An exposed β-strand edge poses a particular chemical problem: its backbone amides and carbonyls need precisely placed hydrogen-bond partners, while the side chains around it call for a matching shape. Here the strand belongs to a bacterial STAS domain-containing protein, and the binder is a nanobody. Every structure and binding outcome below comes from computational prediction, not measurement.

Target sequence: MKTLFDREGVTLEAGDARLSLSGQPDFDNAAELADSGRKWLGRREDGVSIDLCGVDSASTATLSVLLEWQRHLAEHGGHVAHLALSPALSRLAAVSGLENLLPGLNVAEISAEPPLSLETS

Starting nanobody: ELQLVESGGGLVQAGGSLTVSCAASGFTFSRLALGWSRQAPGKERELVAAIDSGGTTNYADTVKGRFTISRDNAKNTLYLQMNSLKPEDTAMYYCAANKFSVVAGGRRVFTYWGQGTQVTVSG

The two are predicted to dock like this:
């Protein structure tokens, strides 16, 4: 894993076609954070995993950064292959209507389902 | 528009086996995150198996060791092989999909669903 951004408790790491973000991104660092990830994404034409589980807060800055990375990948023929959201981000994405901008994020509620065990890594 | 159509349900004796299938169209199948859910009368819907675009699988504890999810990207088809069936496996089985893998709070999330196929285990 390679550190792309590490300021004020916000860390972006990359490796093996994966971006991993943690901390509490805000308006002050969103642009630099988006740019750091975009530079690593480059001109990729493959599927990338984006792990946002480390952002355990309702961060609109994080969702904006995610949208920028998805847009960048799409412009170069790449795509998001896997997205992991913290509970707080998942609720924020649903309330914000973000599923219309990120196909596959439509969590407009599979209501009343038991947890599925994630046994592989 | 992504569409999912299940087939292969039916009546089977306890201890028996059955395979249900889901044909997908309207999106690049190899990029889909896929799964199977089931709902018995009067019960909540339950996600029983999932498989992402890379072939990584997850199973509910209630079916682990008995059910096998698989995908055939050449045929745009998702399968669920169900072995050692029990009366409690009786349910409507729904194909589930997302255009990419989404995990929220440690759970796989699906937003596209088929009409379902009935599996009835007598016995």

Numbering is sequential along each chain, not an antibody scheme, and residues are the nanobody's unless marked as the target's. At the start, CDR3 residues Ser101, Val103 and Gly105 pair backbone to backbone with target Ala81, Leu83 and Leu85, while Phe100 packs alongside.

## Design 1: R31L and G105I

Once R31L and G105I are made, the predicted interaction is severely undermined. In the starting design, CDR1 Arg31 rests against target His79 and Gly105 hydrogen-bonds to target Leu85. The variant cannot be placed reliably; branched isoleucine may disturb the pairing, but either substitution could be responsible.

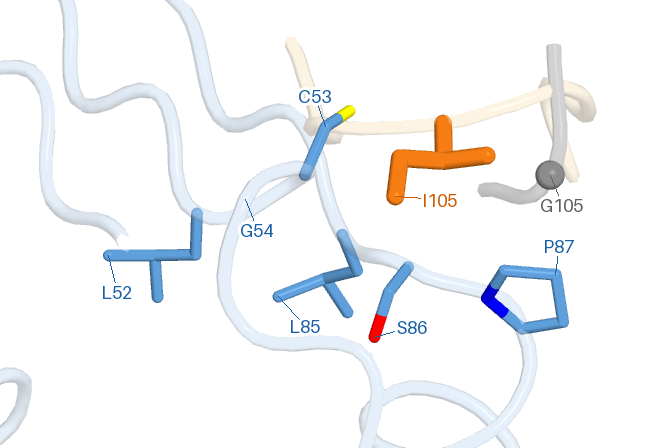
G105I overlaid on the earlier pose near target Leu85, Ser86 and Pro87, with the old side chain gray, the new orange and target residues blue. Dashes in these pictures mark polar contacts in a single prediction; the description keeps to bonds found in a majority of the models.

## Design 2: N58Q and V102Q

The computed binding call for N58Q with V102Q is a large loss. Beforehand, CDR2 Asn58 contacts target Leu118 and Val102 contacts target Leu105. No dependable pose emerges, so the cost of putting a polar amide against target Leu105 is only a conjecture.

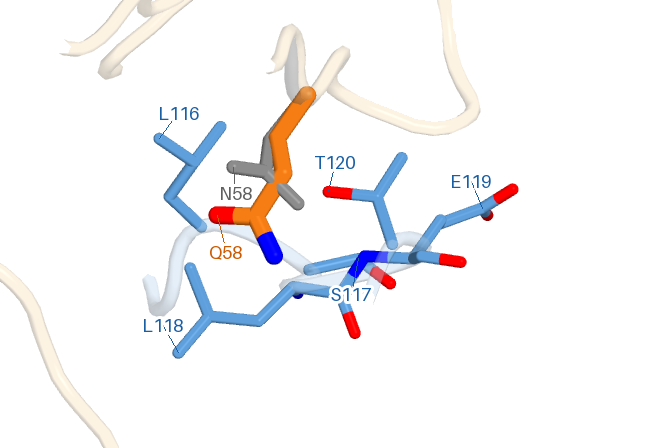
N58Q overlaid on the earlier pose beside target Leu116 through Thr120.

## Design 3: N58Y and S101D

What N58Y and S101D do to predicted binding is strengthen it, making this the current lead. The larger Tyr58 reaches target Leu116 as well as Leu118. Asp101 keeps serine's backbone pairing and contact with target His82, though not the hydrogen bond to it. Neither substitution can be credited alone.

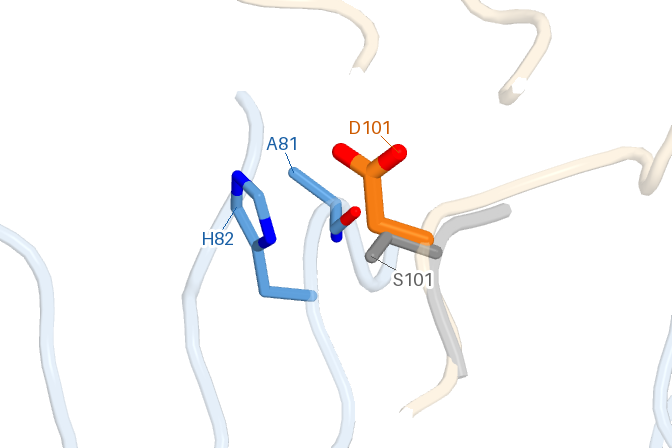
S101D beside target Ala81 and His82.

## Design 4: T57N and A104V

With T57N and A104V in place, the modelled interaction is strengthened, and both are carried forward. Position 57 only grazes target Glu119 either way. Val104 keeps alanine's contact with target Leu85 and trades target Ile110 for Ser90, so fuller packing is a plausible but unisolated explanation.

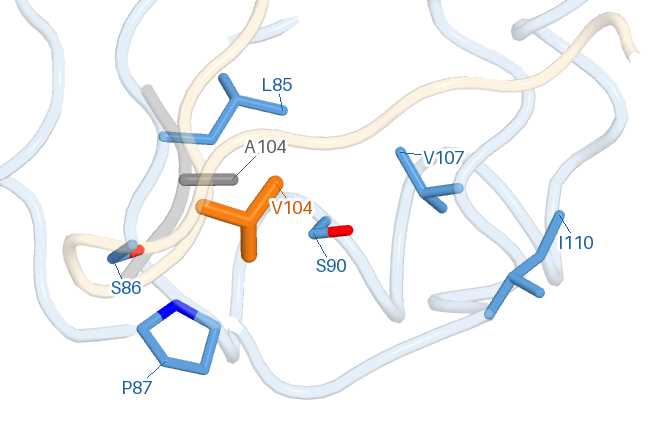
A104V among target Leu85, Pro87, Ser90 and Ile110.

## Design 5: Y59T and V109A

The predicted call for Y59T with V109A is a loss. Tyr59 lies against target Glu119, whereas threonine merely brushes target Leu116 and Ser117. Position 109 exchanges a glancing contact with target Glu109 for packing against target Ile110, which Val104 also reaches, apparently without compensating.

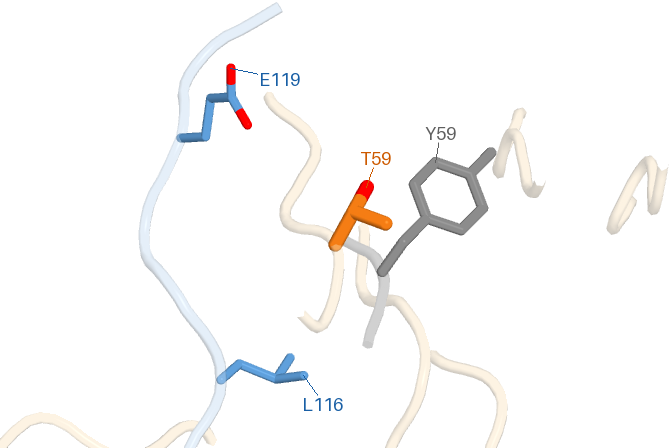
Y59T near target Leu116 and Glu119.

## Design 6: R108I

R108I strengthens predicted binding and joins the current lead. Neither Arg108 in the preceding lead nor Ile108 holds a stable target contact. Phe100 does gain contact with target Leu102, suggesting an indirect effect on how CDR3 sits.

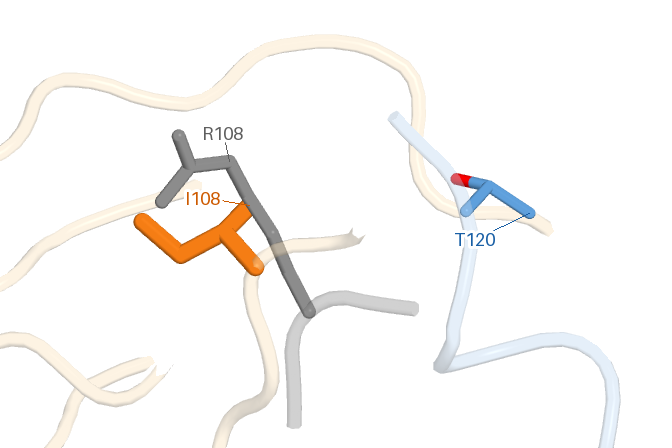
R108I near target Thr120, with the old binder overlaid on the new pose.

## Design 7: G105E and I108P

Once G105E and I108P are made, the computed interaction is badly undermined. Glu105 touches target Pro87 but loses glycine's backbone hydrogen bond to target Leu85, and Pro108 only skims target Leu118. Phe100, Val104 and Val109 gain contacts, so the lost pairing or proline's rigidity may outweigh extra packing.

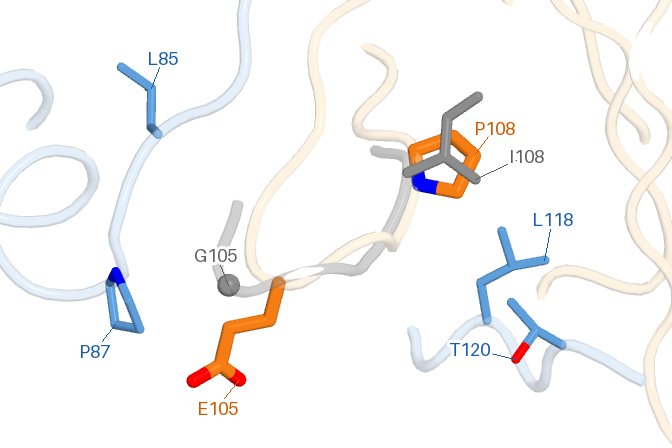
G105E and I108P with target Leu85, Pro87, Leu118 and Thr120.

## Design 8: Y58N and K99P

For Y58N with K99P, the predicted call is a large loss, with no trustworthy pose. In the current lead, Tyr58 has no persistent target contact, while Lys99 packs against target Pro103. Proline might distort the approach to the paired strand, although the reversion at 58 may also matter.

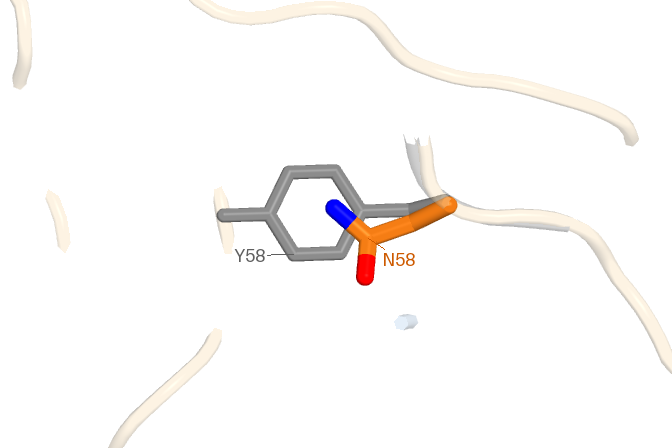
Y58N overlaid on the earlier pose, with no target residue close enough to draw.

## Design 9: D101Q and T111D

What D101Q and T111D do to modelled binding is weaken it. Gln101 keeps the backbone pairing but lacks the hydrogen bond to target His82 that Asp101 makes in the current lead. Position 111 leaves target Gly104 and hydrogen-bonds to the backbone of target Leu105 and Asn106. The pose shifts, parting Phe100 from target Leu102 and bringing Asp61 near the like-charged target Glu119.

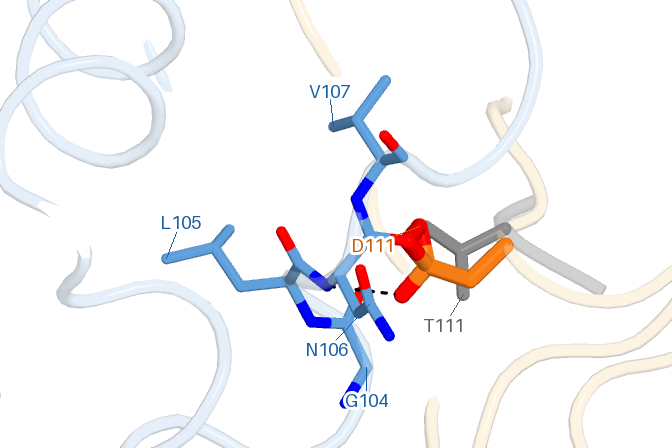
T111D beside target Gly104 through Val107, with the old binder overlaid on the new pose.

## Design 10: K99P and T111D

With K99P and T111D together, the predicted interaction is greatly undermined. Pro99 retains lysine's contact with target Pro103. Asp111 loses threonine's packing against target Gly104 and only grazes target Asn106, Val107 and Ile110, which may account for part of the loss.

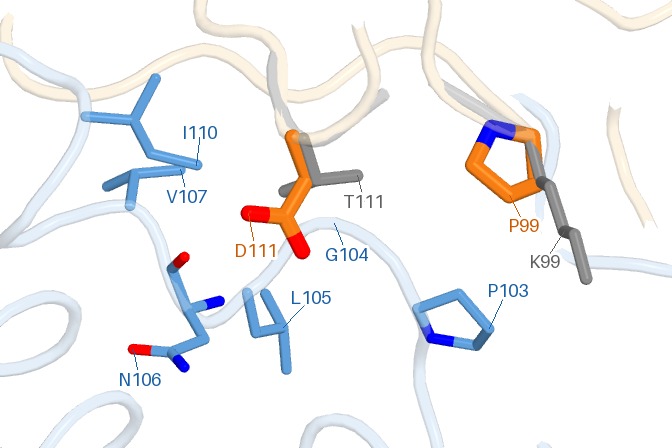
K99P and T111D near target Pro103, Gly104 and Asn106, with the old binder overlaid on the new pose.

## Design 11: F100A and D101Q

The computed call for F100A with D101Q is essentially no change, and the current lead stays. Phe100 covers target Val80, Ala81, Leu83 and Leu102; alanine reaches only target Ala81 and Pro103. Gln101 stays paired but loses the hydrogen bond to target His82. In the shifted pose, Asp52 bonds to that histidine and Asn98 meets target Gly104, perhaps compensating.

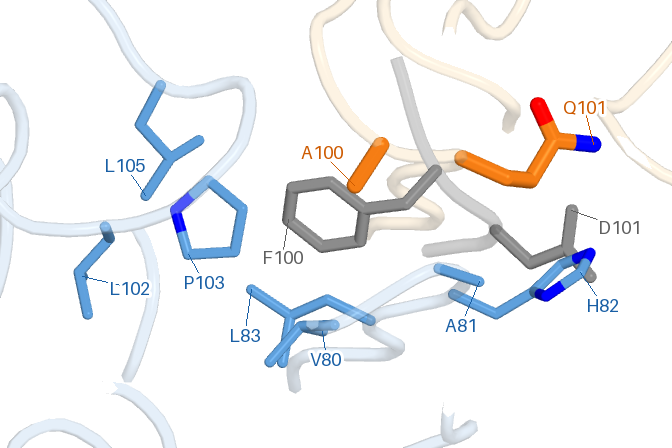
F100A and D101Q with target Val80 through Leu83, Leu102 and Pro103.

## Design 12: V103I and Y112E

V103I and Y112E sharply weaken predicted binding. Ile103 keeps the backbone bonds to target Leu83 and Leu85 and adds packing against target His82 and Ala84. Position 112 has no lasting target contact either way. The pose moves and Phe100 loses target Leu102, but the contacts do not clearly explain so large a drop.

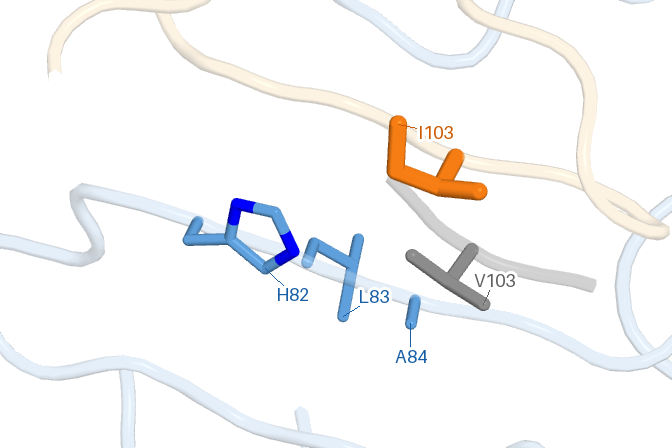
V103I against target His82, Leu83 and Ala84.

## Design 13: D101L

Once D101L is made, the modelled interaction is undermined. Leucine preserves the backbone pairing and packing against target His82, but its side chain cannot hydrogen-bond. Although Asp52 picks up a bond to that histidine, the result suggests that a polar residue suits position 101 better.

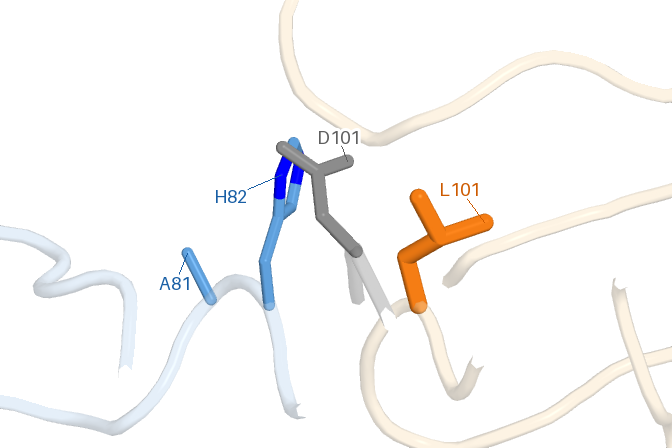
D101L beside target Ala81 and His82.

## Design 14: D101Y and V104A

The predicted call for D101Y with V104A is a large loss. Tyrosine may crowd target His82, aspartate's hydrogen-bond partner, while alanine may give up valine's contact with target Ser90. The variant has no reliable pose against which to check either idea.

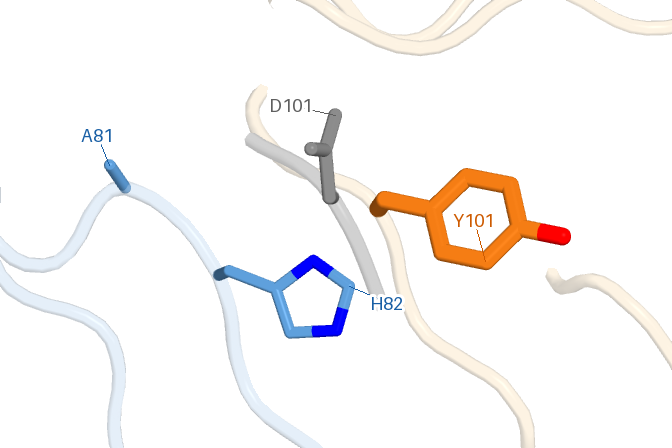
D101Y overlaid on the earlier pose beside target Ala81 and His82.

## Design 15: F100G and D101I

What F100G and D101I do to computed binding is weaken it drastically, leaving no convincing pose. Glycine removes the ring that covers the target's hydrophobic patch, and isoleucine removes a polar partner for target His82. Added backbone flexibility may also loosen the pairing.

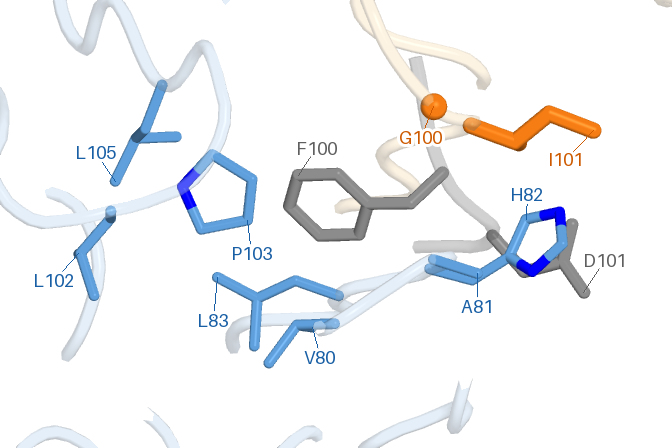
F100G and D101I with target Val80 through Leu83 and Leu102.

## Design 16: T111D

With T111D alone, the predicted interaction is severely undermined. Aspartate keeps threonine's contact with target Gly104 and even adds a hydrogen bond to its backbone. The contacts do not explain the loss; the cost of stripping water from a carboxylate is one possibility.

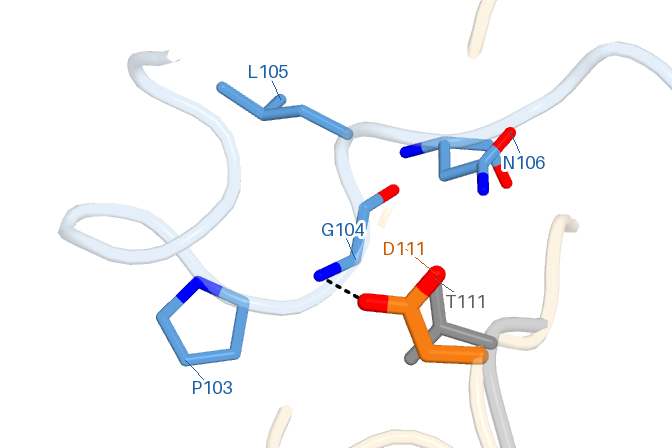
T111D near target Pro103 through Asn106, with the old binder overlaid on the new pose.

## What this target wants

The best overall is design 6, carrying T57N, N58Y, S101D, A104V and R108I. Its predicted binding is far better than the starting nanobody's, with moderate confidence in the modelled interface.

Final nanobody: ELQLVESGGGLVQAGGSLTVSCAASGFTFSRLALGWSRQAPGKERELVAAIDSGGTNYYADTVKGRFTISRDNAKNTLYLQMNSLKPEDTAMYYCAANKFDVVVGGRIVFTYWGQGTQVTVSG

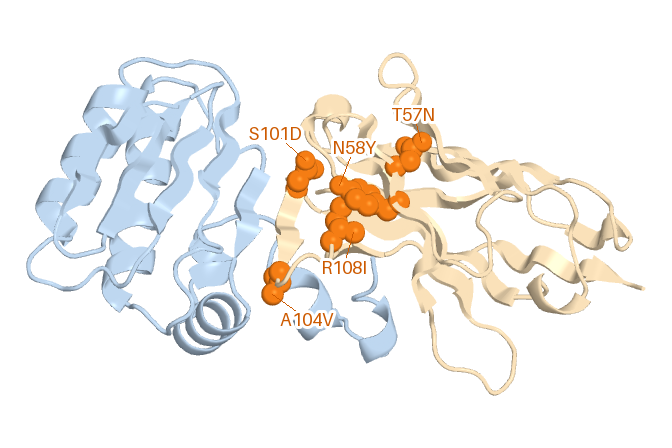
The final complex, with the target pale blue, the binder pale orange and side chains that differ from the start as orange spheres.

The predictions favor a CDR3 that extends the target's sheet, with the backbones of Asp101, Val103 and Gly105 pairing to target Ala81, Leu83 and Leu85. At 101 they favor a polar side chain beside target His82, with aspartate ahead of leucine. Phe100 covers the neighboring hydrophobic patch, though alanine is tolerated alongside Gln101. Compact Val104 meets target Ser90 and neutral Thr111 meets target Gly104, while Arg31 and Lys99 rest against target His79 and Pro103. Isoleucine is favored over arginine at 108 despite lacking a stable contact.

The clearest things to avoid, on these predictions, are aspartate at 111 and leucine at 101. Proline at 99, larger residues at 105, and tyrosine or isoleucine at 101 are also suspect, although each appears only alongside another substitution.